An arginine on a β-strand marked this site on a TonB C-terminal domain-containing protein from Halorhodospira, lying between a helical face and neighbouring loops. The binder was a nanobody. All structures and outcomes were computed, not measured, so every effect on binding is a prediction.

Target sequence: MDQEREAQRQQQLDDERQRLQQERQQAEEQQRLEGLQNRYMRAIADSVESSWSRPRGTPEGLEAVIRVSFTRDGTVRRVEVVDGSGDSGFDRSVEQAVHRASPVPFPDSDEAALQQRMSTITFRFAPDRS

Starting nanobody: EVQLVESGGGLVQPGGSLRLSCVGSGRTFFIVAWGWYRQAPGQEPEFLARIITARSIDYADSVKGRFTISRDLAKSTVYLQMDYLKPEDTAVYYCNAGLGVDPDEAWGQGTQVTVSS

Predicted starting complex, target first:
């Protein structure tokens, strides 16, 4: 009776320890993936900005929101201007910069879940407000 | 990670004005849209305003003409100017940021606005 009660208590403590360890491991993996995603998103945005040529006669302060899709190797598949600047020359120049940046820095097959998550991304291009 | 902090709430008389601010910190480069919502006790959350670019601003009918959303990209800050406040505007006001990747939203902690005599 007391021996059986002690064994049940020990099993409950062992189960709780395993659960907490698993939760810690899952939280650490999620933070690692978030960090990787953030670095790739920044690198992609920087690559686009570096590839961008300011059109002649374009006002300063323009911005656009761009959606881009990629193949698994970071090759640009599609560019969509989700919310344009109001200046077609500016918007077109941003689309061209995205294509020139292709292929972008991109997660490889070691991070297949992140590759899929990043297959389409959306970001703001505002070169005068960085 | 993106963190949002609201401020500017308080007690105001009917017909008065308040300006709410929401400051983003962290990786604010990925914010593609800003929004304001409110929730009164026992009510569903209510959309108020959203700004994507200077050309894309939307308001709920309930606040159109009284509320104005604006932003300062350099400061990663969005504002809600609230004029002609009424007792039914009493609620907790939340800032929301739309992100271009998962997780695709960030929320502030909320700021209380109370409109009462």
């Amino acid at each position: 009776m007391d021996q059986e009660r002690e064994a049940q208590r020990q099993q409950q403590l062992d189960d709780e320890r395993q659960r907490l360890q698993q939760e810690r491991q899952q939280a650490e993996e999620q933070q690692r993936l978030e960090g990787l995603q953030n670095r790739y998103m920044r690198a992609i945005a920087d690559s686009v900005e570096s590839s961008w040529s300011r059109p002649r006669g374009t006002p300063e302060g323009l911005e656009a929101v761009i959606r881009v899709s990629f193949t698994r190797d970071g090759t640009v598949r599609r560019v969509e201007v989700v919310d344009g600047s109001g200046d077609s020359g500016f918007d077109r120049s941003v689309e061209q910069a995205v294509h020139r940046a292709s292929p972008v820095p991109f997660p490889d097959s070691d991070e297949a879940a992140l590759q899929q998550r990043m297959s389409t991304i959306t970001f703001r291009f505002a070169p005068d407000r960085s | 990670e993106v963190q949002l902090v609201e401020s500017g709430g308080g007690l105001v008389q009917p017909g008065g004005s308040l300006r709410l601010s929401c400051v983003g910190s962290g990786r604010t480069f990925f914010i593609v849209a800003w929004g304001w919502y409110r929730q009164a006790p026992g009510q569903e959350p209510e959309f108020l305003a959203r700004i994507i670019t200077a050309r894309s601003i939307d308001y709920a009918d309930s606040v159109k003409g009284r509320f104005t959303i604006s932003r300062d990209l350099a400061k990663s800050t969005v504002y809600l100017q609230m004029d002609y406040l009424k007792p039914e505007d009493t609620a907790v006001y939340y800032c929301n940021a739309g992100l271009g990747v998962d997780p695709d939203e960030a929320w502030g902690q909320g700021t209380q606005v109370t409109v009462s005599s």

Residues were numbered sequentially along each chain, not by an antibody scheme. Initially, V32 in CDR1 and I52 in CDR2 made backbone hydrogen bonds with the arginine, target R124. CDR1 also covered target helix residues M41, R42 and A45, CDR2 lay against target D83, and CDR3 paired with the backbone of target T122. Each trial was compared with the parent sequence, the best design up to that point.

## Trial 1: I31L, I52V

With I31L in CDR1 and I52V in CDR2, computed binding went down, and the parent sequence was kept. Leucine, like isoleucine, only grazed target R124. The shorter V52 still packed against target V65 and D83, but both it and binder V32 lost their backbone hydrogen bonds to R124. New CDR3 contacts with target R117 apparently did not compensate.

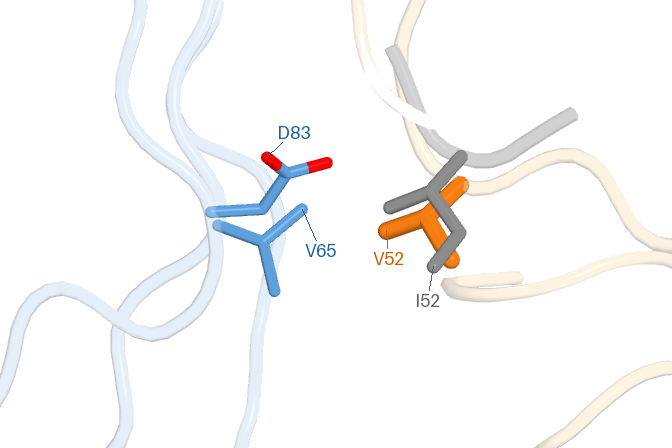
I52V beside target V65 and D83, with the old side chain gray, the new one orange and target residues blue. The close-ups each come from a single predicted structure, whose polar contacts are dashed; the text follows the consensus of the predictions, so the two can differ.

## Trial 2: F29W, V32L

The CDR1 substitutions F29W and V32L scored far below the parent sequence and were discarded. F29 had rested on target R42 and A45, while V32 had packed against target T122 and F123. No reliable pose emerged, though either larger side chain may have crowded the loop.

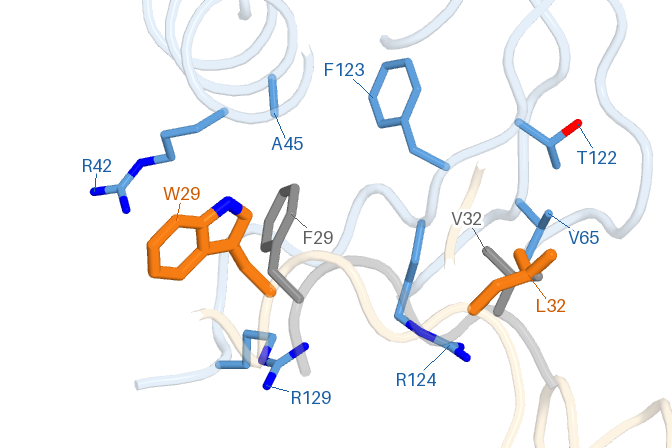
V32L and F29W near target R42, A45, T122, F123 and R124.

## Trial 3: I52E, G100I

Computed binding went down sharply with I52E in CDR2 and G100I in CDR3, and neither was kept. The variant could not be placed with confidence. Glutamate put a negative charge where I52 had touched target V65 and the acidic D83. Isoleucine added branched bulk where G100 had paired with the target T122 backbone. Either could have been disruptive.

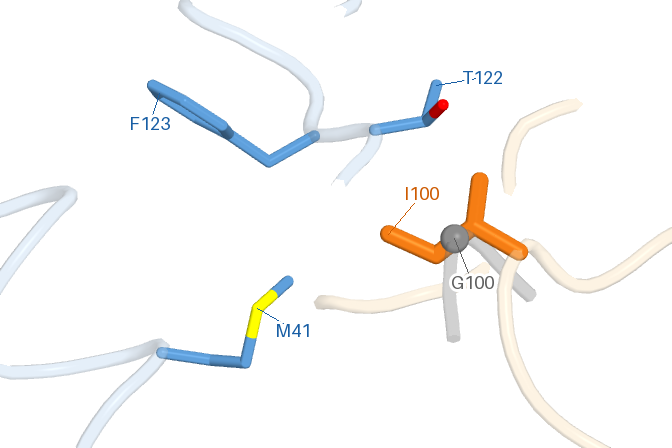
G100I near target M41, T122 and F123.

## Trial 4: T53L, D102E

T53L in CDR2 and D102E in CDR3 scored well below the parent sequence, which stayed. T53 had packed on target E63 and hydrogen-bonded to target D83, whereas D102 had only brushed target Q37 and R117. The pose became uncertain, perhaps because leucine lacks threonine's hydroxyl.

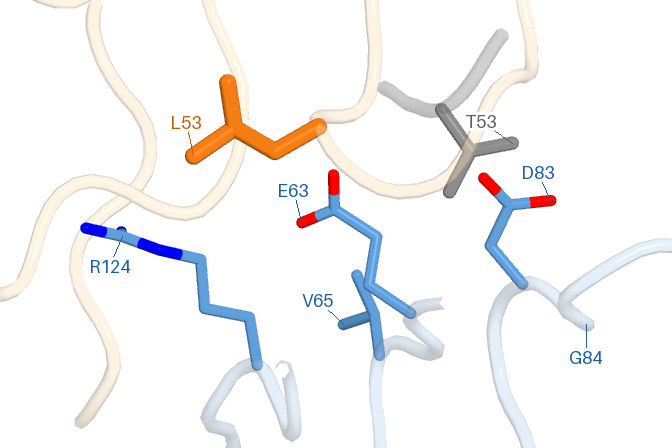
T53L near target E63, V65 and D83.

## Trial 5: G100H, D102R

The CDR3 pair G100H and D102R sent computed binding steeply down and was dropped. No dependable pose was found. A ring at binder position 100 may have obstructed backbone pairing with target T122, and arginine brought a positive charge near target R117.

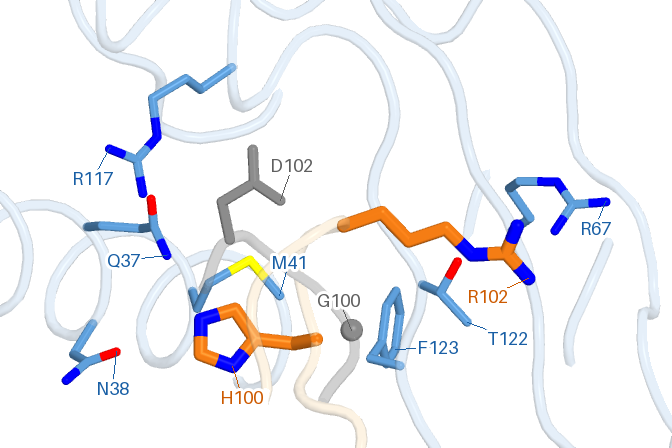
G100H and D102R near target Q37, M41, R117 and T122.

## Trial 6: T28V, I31Y

With T28V and I31Y in CDR1, computed binding went up, and this variant became the parent sequence. T28 had lacked a stable contact, but V28 packed against target R129. Y31 made a backbone hydrogen bond with target R124, which I31 had scarcely reached. Binder F29 also paired with the R124 backbone, and binder R27 formed a salt bridge with target D46. Despite lost contacts at binder V32 and A54, closer seating of CDR1 along the strand plausibly explained the gain.

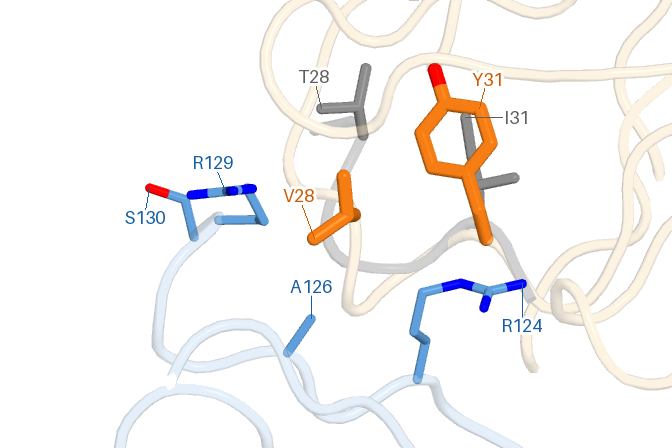
T28V and I31Y near target R124, A126, R129 and S130, with the old binder laid onto the new pose.

## Trial 7: F29Y, R55Y, S56A, D104Q

Together, F29Y, R55Y, S56A and D104Q scored far below the parent sequence and were set aside. The changes spanned all three CDRs and left no trustworthy pose. F29 had packed on target A45 and F123, R55 had covered target S85 and G86, and S56 had grazed target D83. Neutral glutamine could not retain D104's salt bridge with target R117, one of several possible causes.

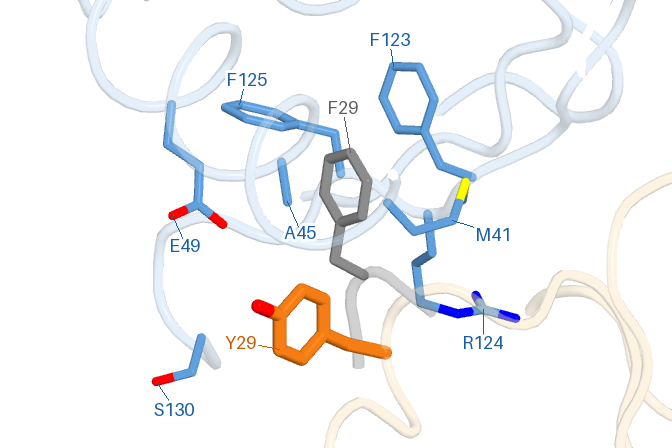
F29Y near target M41, A45, F123 and R124, with the variant laid onto the earlier design's pose.

## Trial 8: F29T, Y31N, T53G, S56T

Computed binding went far down with F29T and Y31N in CDR1 plus T53G and S56T in CDR2, so the parent sequence remained. The variant had no well-defined pose. It lacked two aromatic rings from the stretch bound to target R124, as well as the T53 hydroxyl beside target D83, so both loops may have lost support.

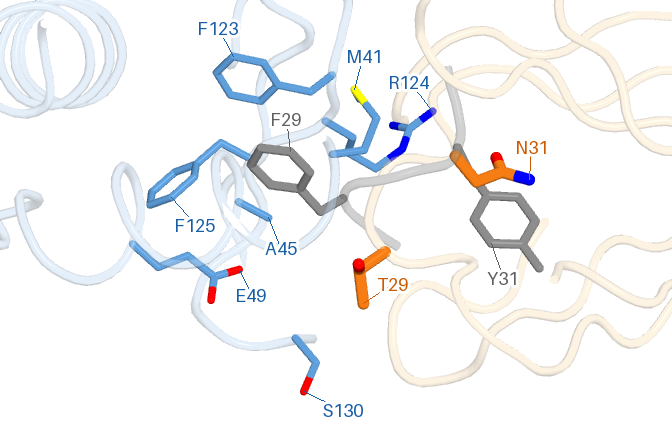
F29T and Y31N near target A45, F123 and R124, with the variant laid onto the earlier design's pose.

## Trial 9: S56N, G100S

S56N in CDR2 and G100S in CDR3 scored far below the parent sequence and were not adopted. S56 had been at the fringe of target D83, and G100 had bonded to target T122 through its backbone. These contacts did not explain why such modest changes left the pose unresolved.

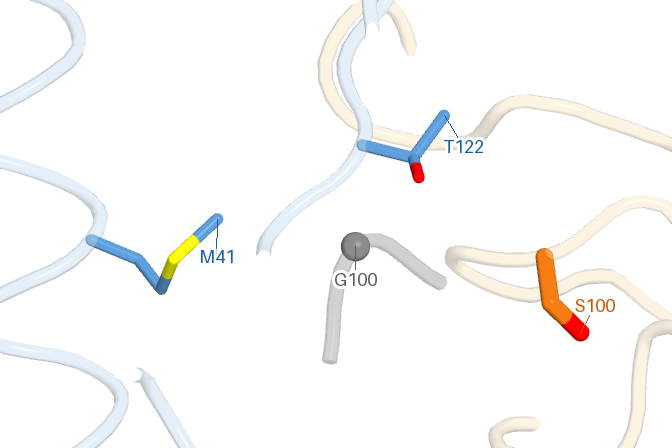
G100S near target M41 and T122, with the variant laid onto the earlier design's pose.

## Trial 10: F29Y, G98Q

F29Y in CDR1 with G98Q in CDR3 scored above the parent sequence and replaced it. Y29 kept the backbone pairing with target R124, while its packing shifted from target A45 and F123 to M41, R42 and A45. Neither residue at binder position 98 made a lasting contact. Binder S56 gained a hydrogen bond to target D83, and the salt bridge to target D46 disappeared. Fuller coverage of the helix may have helped, and F29Y alone evidently did not account for trial 7.

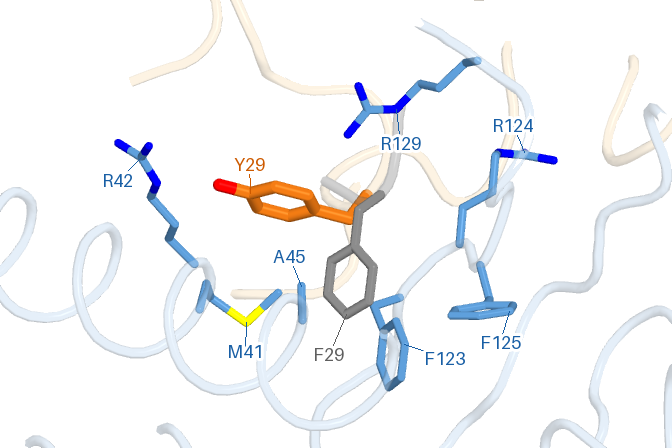
F29Y near target M41, R42, A45 and R124.

## Trial 11: Y31I, V32I, W34Y, D102I

The substitutions Y31I, V32I and W34Y in CDR1, with D102I in CDR3, drove computed binding sharply down and were rejected. Target R124 lost its backbone hydrogen bonds with binder positions 29 and 31, along with its packing against W34. I32 added contact with target F123, while I102 exchanged backbone hydrogen bonds to target Q37 and R117 for packing on R117. A looser hold on R124 was a likely contributor.

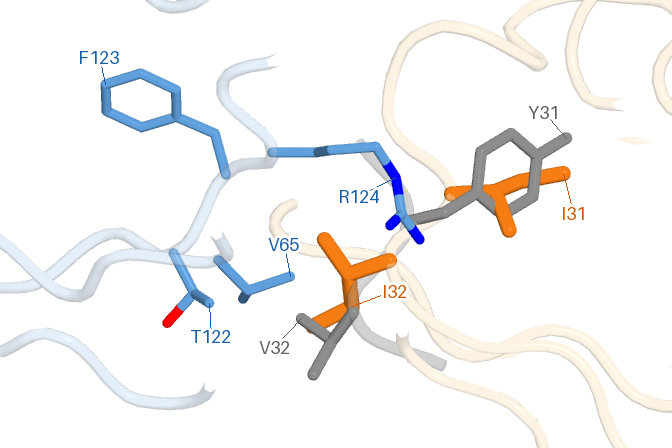
V32I and Y31I near target V65, T122, F123 and R124.

## Trial 12: T53E, D102F

A variant bearing T53E in CDR2 and D102F in CDR3 scored far below the parent sequence and went no further. The nanobody adopted a different pose. E53 left target E63 and D83 for a salt bridge with target R67 and a hydrogen bond to T122, while F102 packed on target E34 and Q37. Repulsion between glutamate and the acidic patch may have prompted the move.

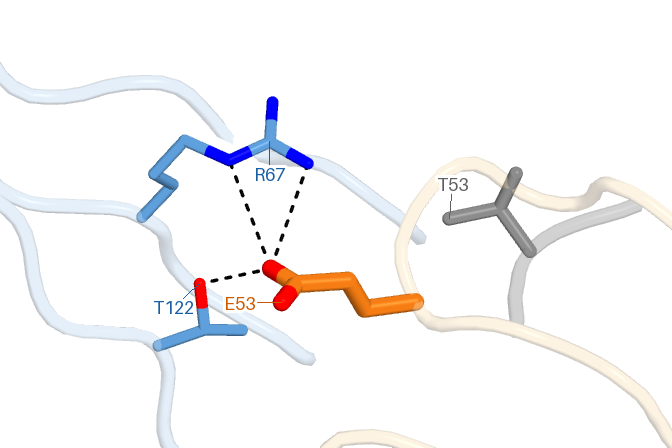
T53E with target R67 and T122, with the old binder laid onto the new pose.

## Trial 13: F30W, T53D

Computed binding again went down steeply with F30W in CDR1 and T53D in CDR2, leaving the parent sequence unchanged. No convincing pose remained. Tryptophan may have been too large where F30 had met target N38 and M41, and aspartate placed another acid beside target E63 and D83.

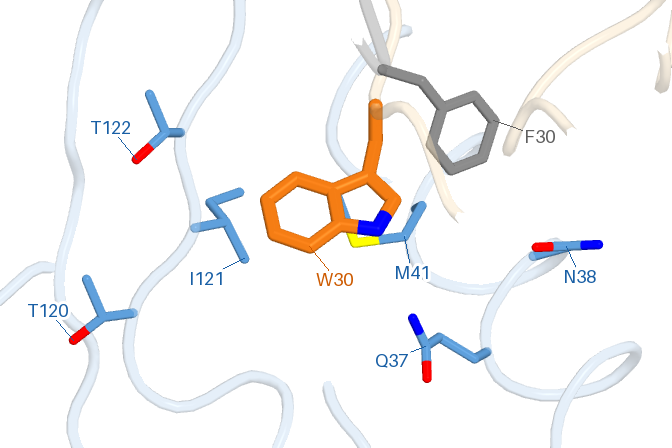
F30W near target Q37, N38, M41 and T122.

## Trial 14: Y31Q, I52V, T53Q, G100R

The combination of Y31Q, I52V, T53Q and G100R scored far below the parent sequence and was abandoned. All four binder positions had made backbone hydrogen bonds: 31 and 52 with target R124, 53 with D83, and 100 with T122. With the pose undetermined, no single substitution could be blamed.

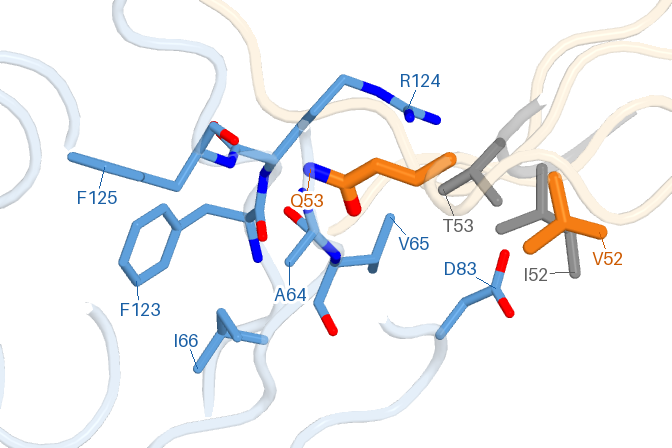
T53Q and I52V near target V65, D83 and R124, with the variant laid onto the earlier design's pose.

## Trial 15: F30Y, S56F

After F30Y in CDR1 and S56F in CDR2, computed binding went down markedly, and the parent sequence stood. Y30 kept its packing on target M41 and hydrogen-bonded to target N38. F56 replaced serine's hydrogen bond to target D83 with packing, probably a poor match for a carboxylate. Binder D102 also lost its backbone bond to target R117.

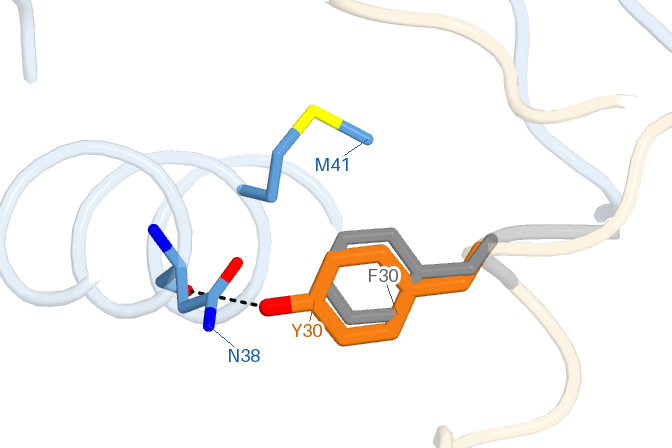
F30Y beside target N38 and M41.

## Trial 16: V28T, F30M, D58N, G100S

Computed binding went up with V28T, F30M, D58N and G100S, and all four entered the parent sequence. In CDR3, S100 preserved the backbone pairing with target T122, added a hydrogen bond to that backbone and packed on target M41. In CDR1, the restored T28 packed on target R124 and hydrogen-bonded to the target R129 backbone. M30 gave up F30's contacts with target N38 and M41, and position 58 in CDR2 remained without a steady partner. The small hydroxyl side chains may have supplied the gain, although G100S had scored poorly in another context in trial 9.

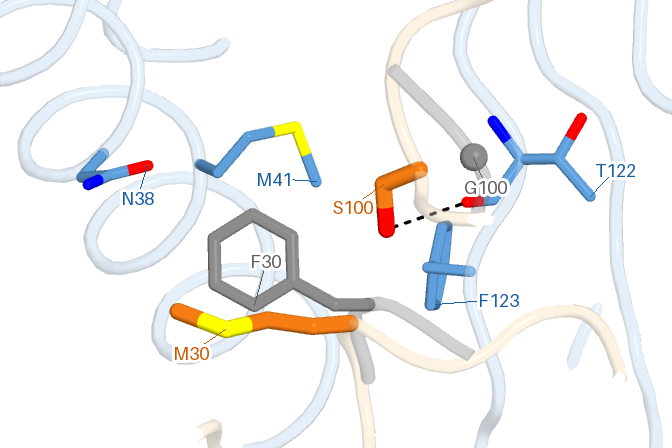
G100S and F30M near target N38, M41, T122 and F123.

## Trial 17: S100D, D104E

The CDR3 substitutions S100D and D104E scored far below the parent sequence and were not retained. No credible pose was obtained. Aspartate lacked the serine hydroxyl that could donate a hydrogen bond to the target T122 backbone. Glutamate kept D104's charge, but its extra length may have disturbed the contacts with target Q37 and R117.

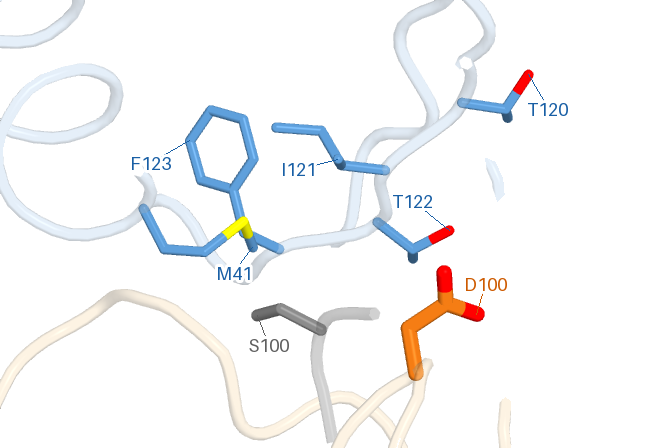
S100D near target M41, I121, T122 and F123.

## The resulting design

The trial 16 variant was the best overall, with a confidently modelled interface and computed binding far above the start. It carried F29Y, F30M, I31Y, D58N, G98Q and G100S.

Final nanobody: EVQLVESGGGLVQPGGSLRLSCVGSGRTYMYVAWGWYRQAPGQEPEFLARIITARSINYADSVKGRFTISRDLAKSTVYLQMDYLKPEDTAVYYCNAQLSVDPDEAWGQGTQVTVSS

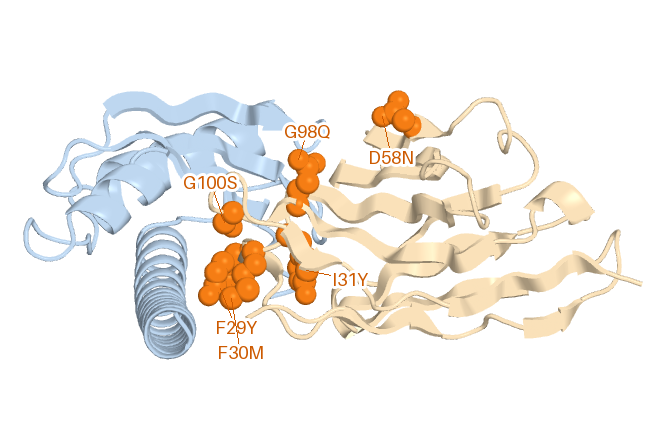
The whole final complex, with the target pale blue, the binder pale orange and side chains that differ from the start as orange spheres.

## What the predictions favored

The predictions favored backbone hydrogen bonds along the target strand, to R124 from binder Y29, Y31, V32 and I52 and to T122 from binder position 100. The preferred side chains were an aromatic at 29 against the target helix, tyrosine at 31, valine at 32, tryptophan at 34 against target R124, and isoleucine at 52 against target V65. Threonine suited position 53 beside target D83, serine or glycine suited 100, and aspartate at 104 complemented target R117.

Features to avoid were acids at binder positions 52 and 53, bulk or charge at 100, and larger rings at 30. Every variant altered at 53, 56, 102 or 104 also scored far below its parent sequence. Because substitutions were always tested in combination, these preferences remained inferences.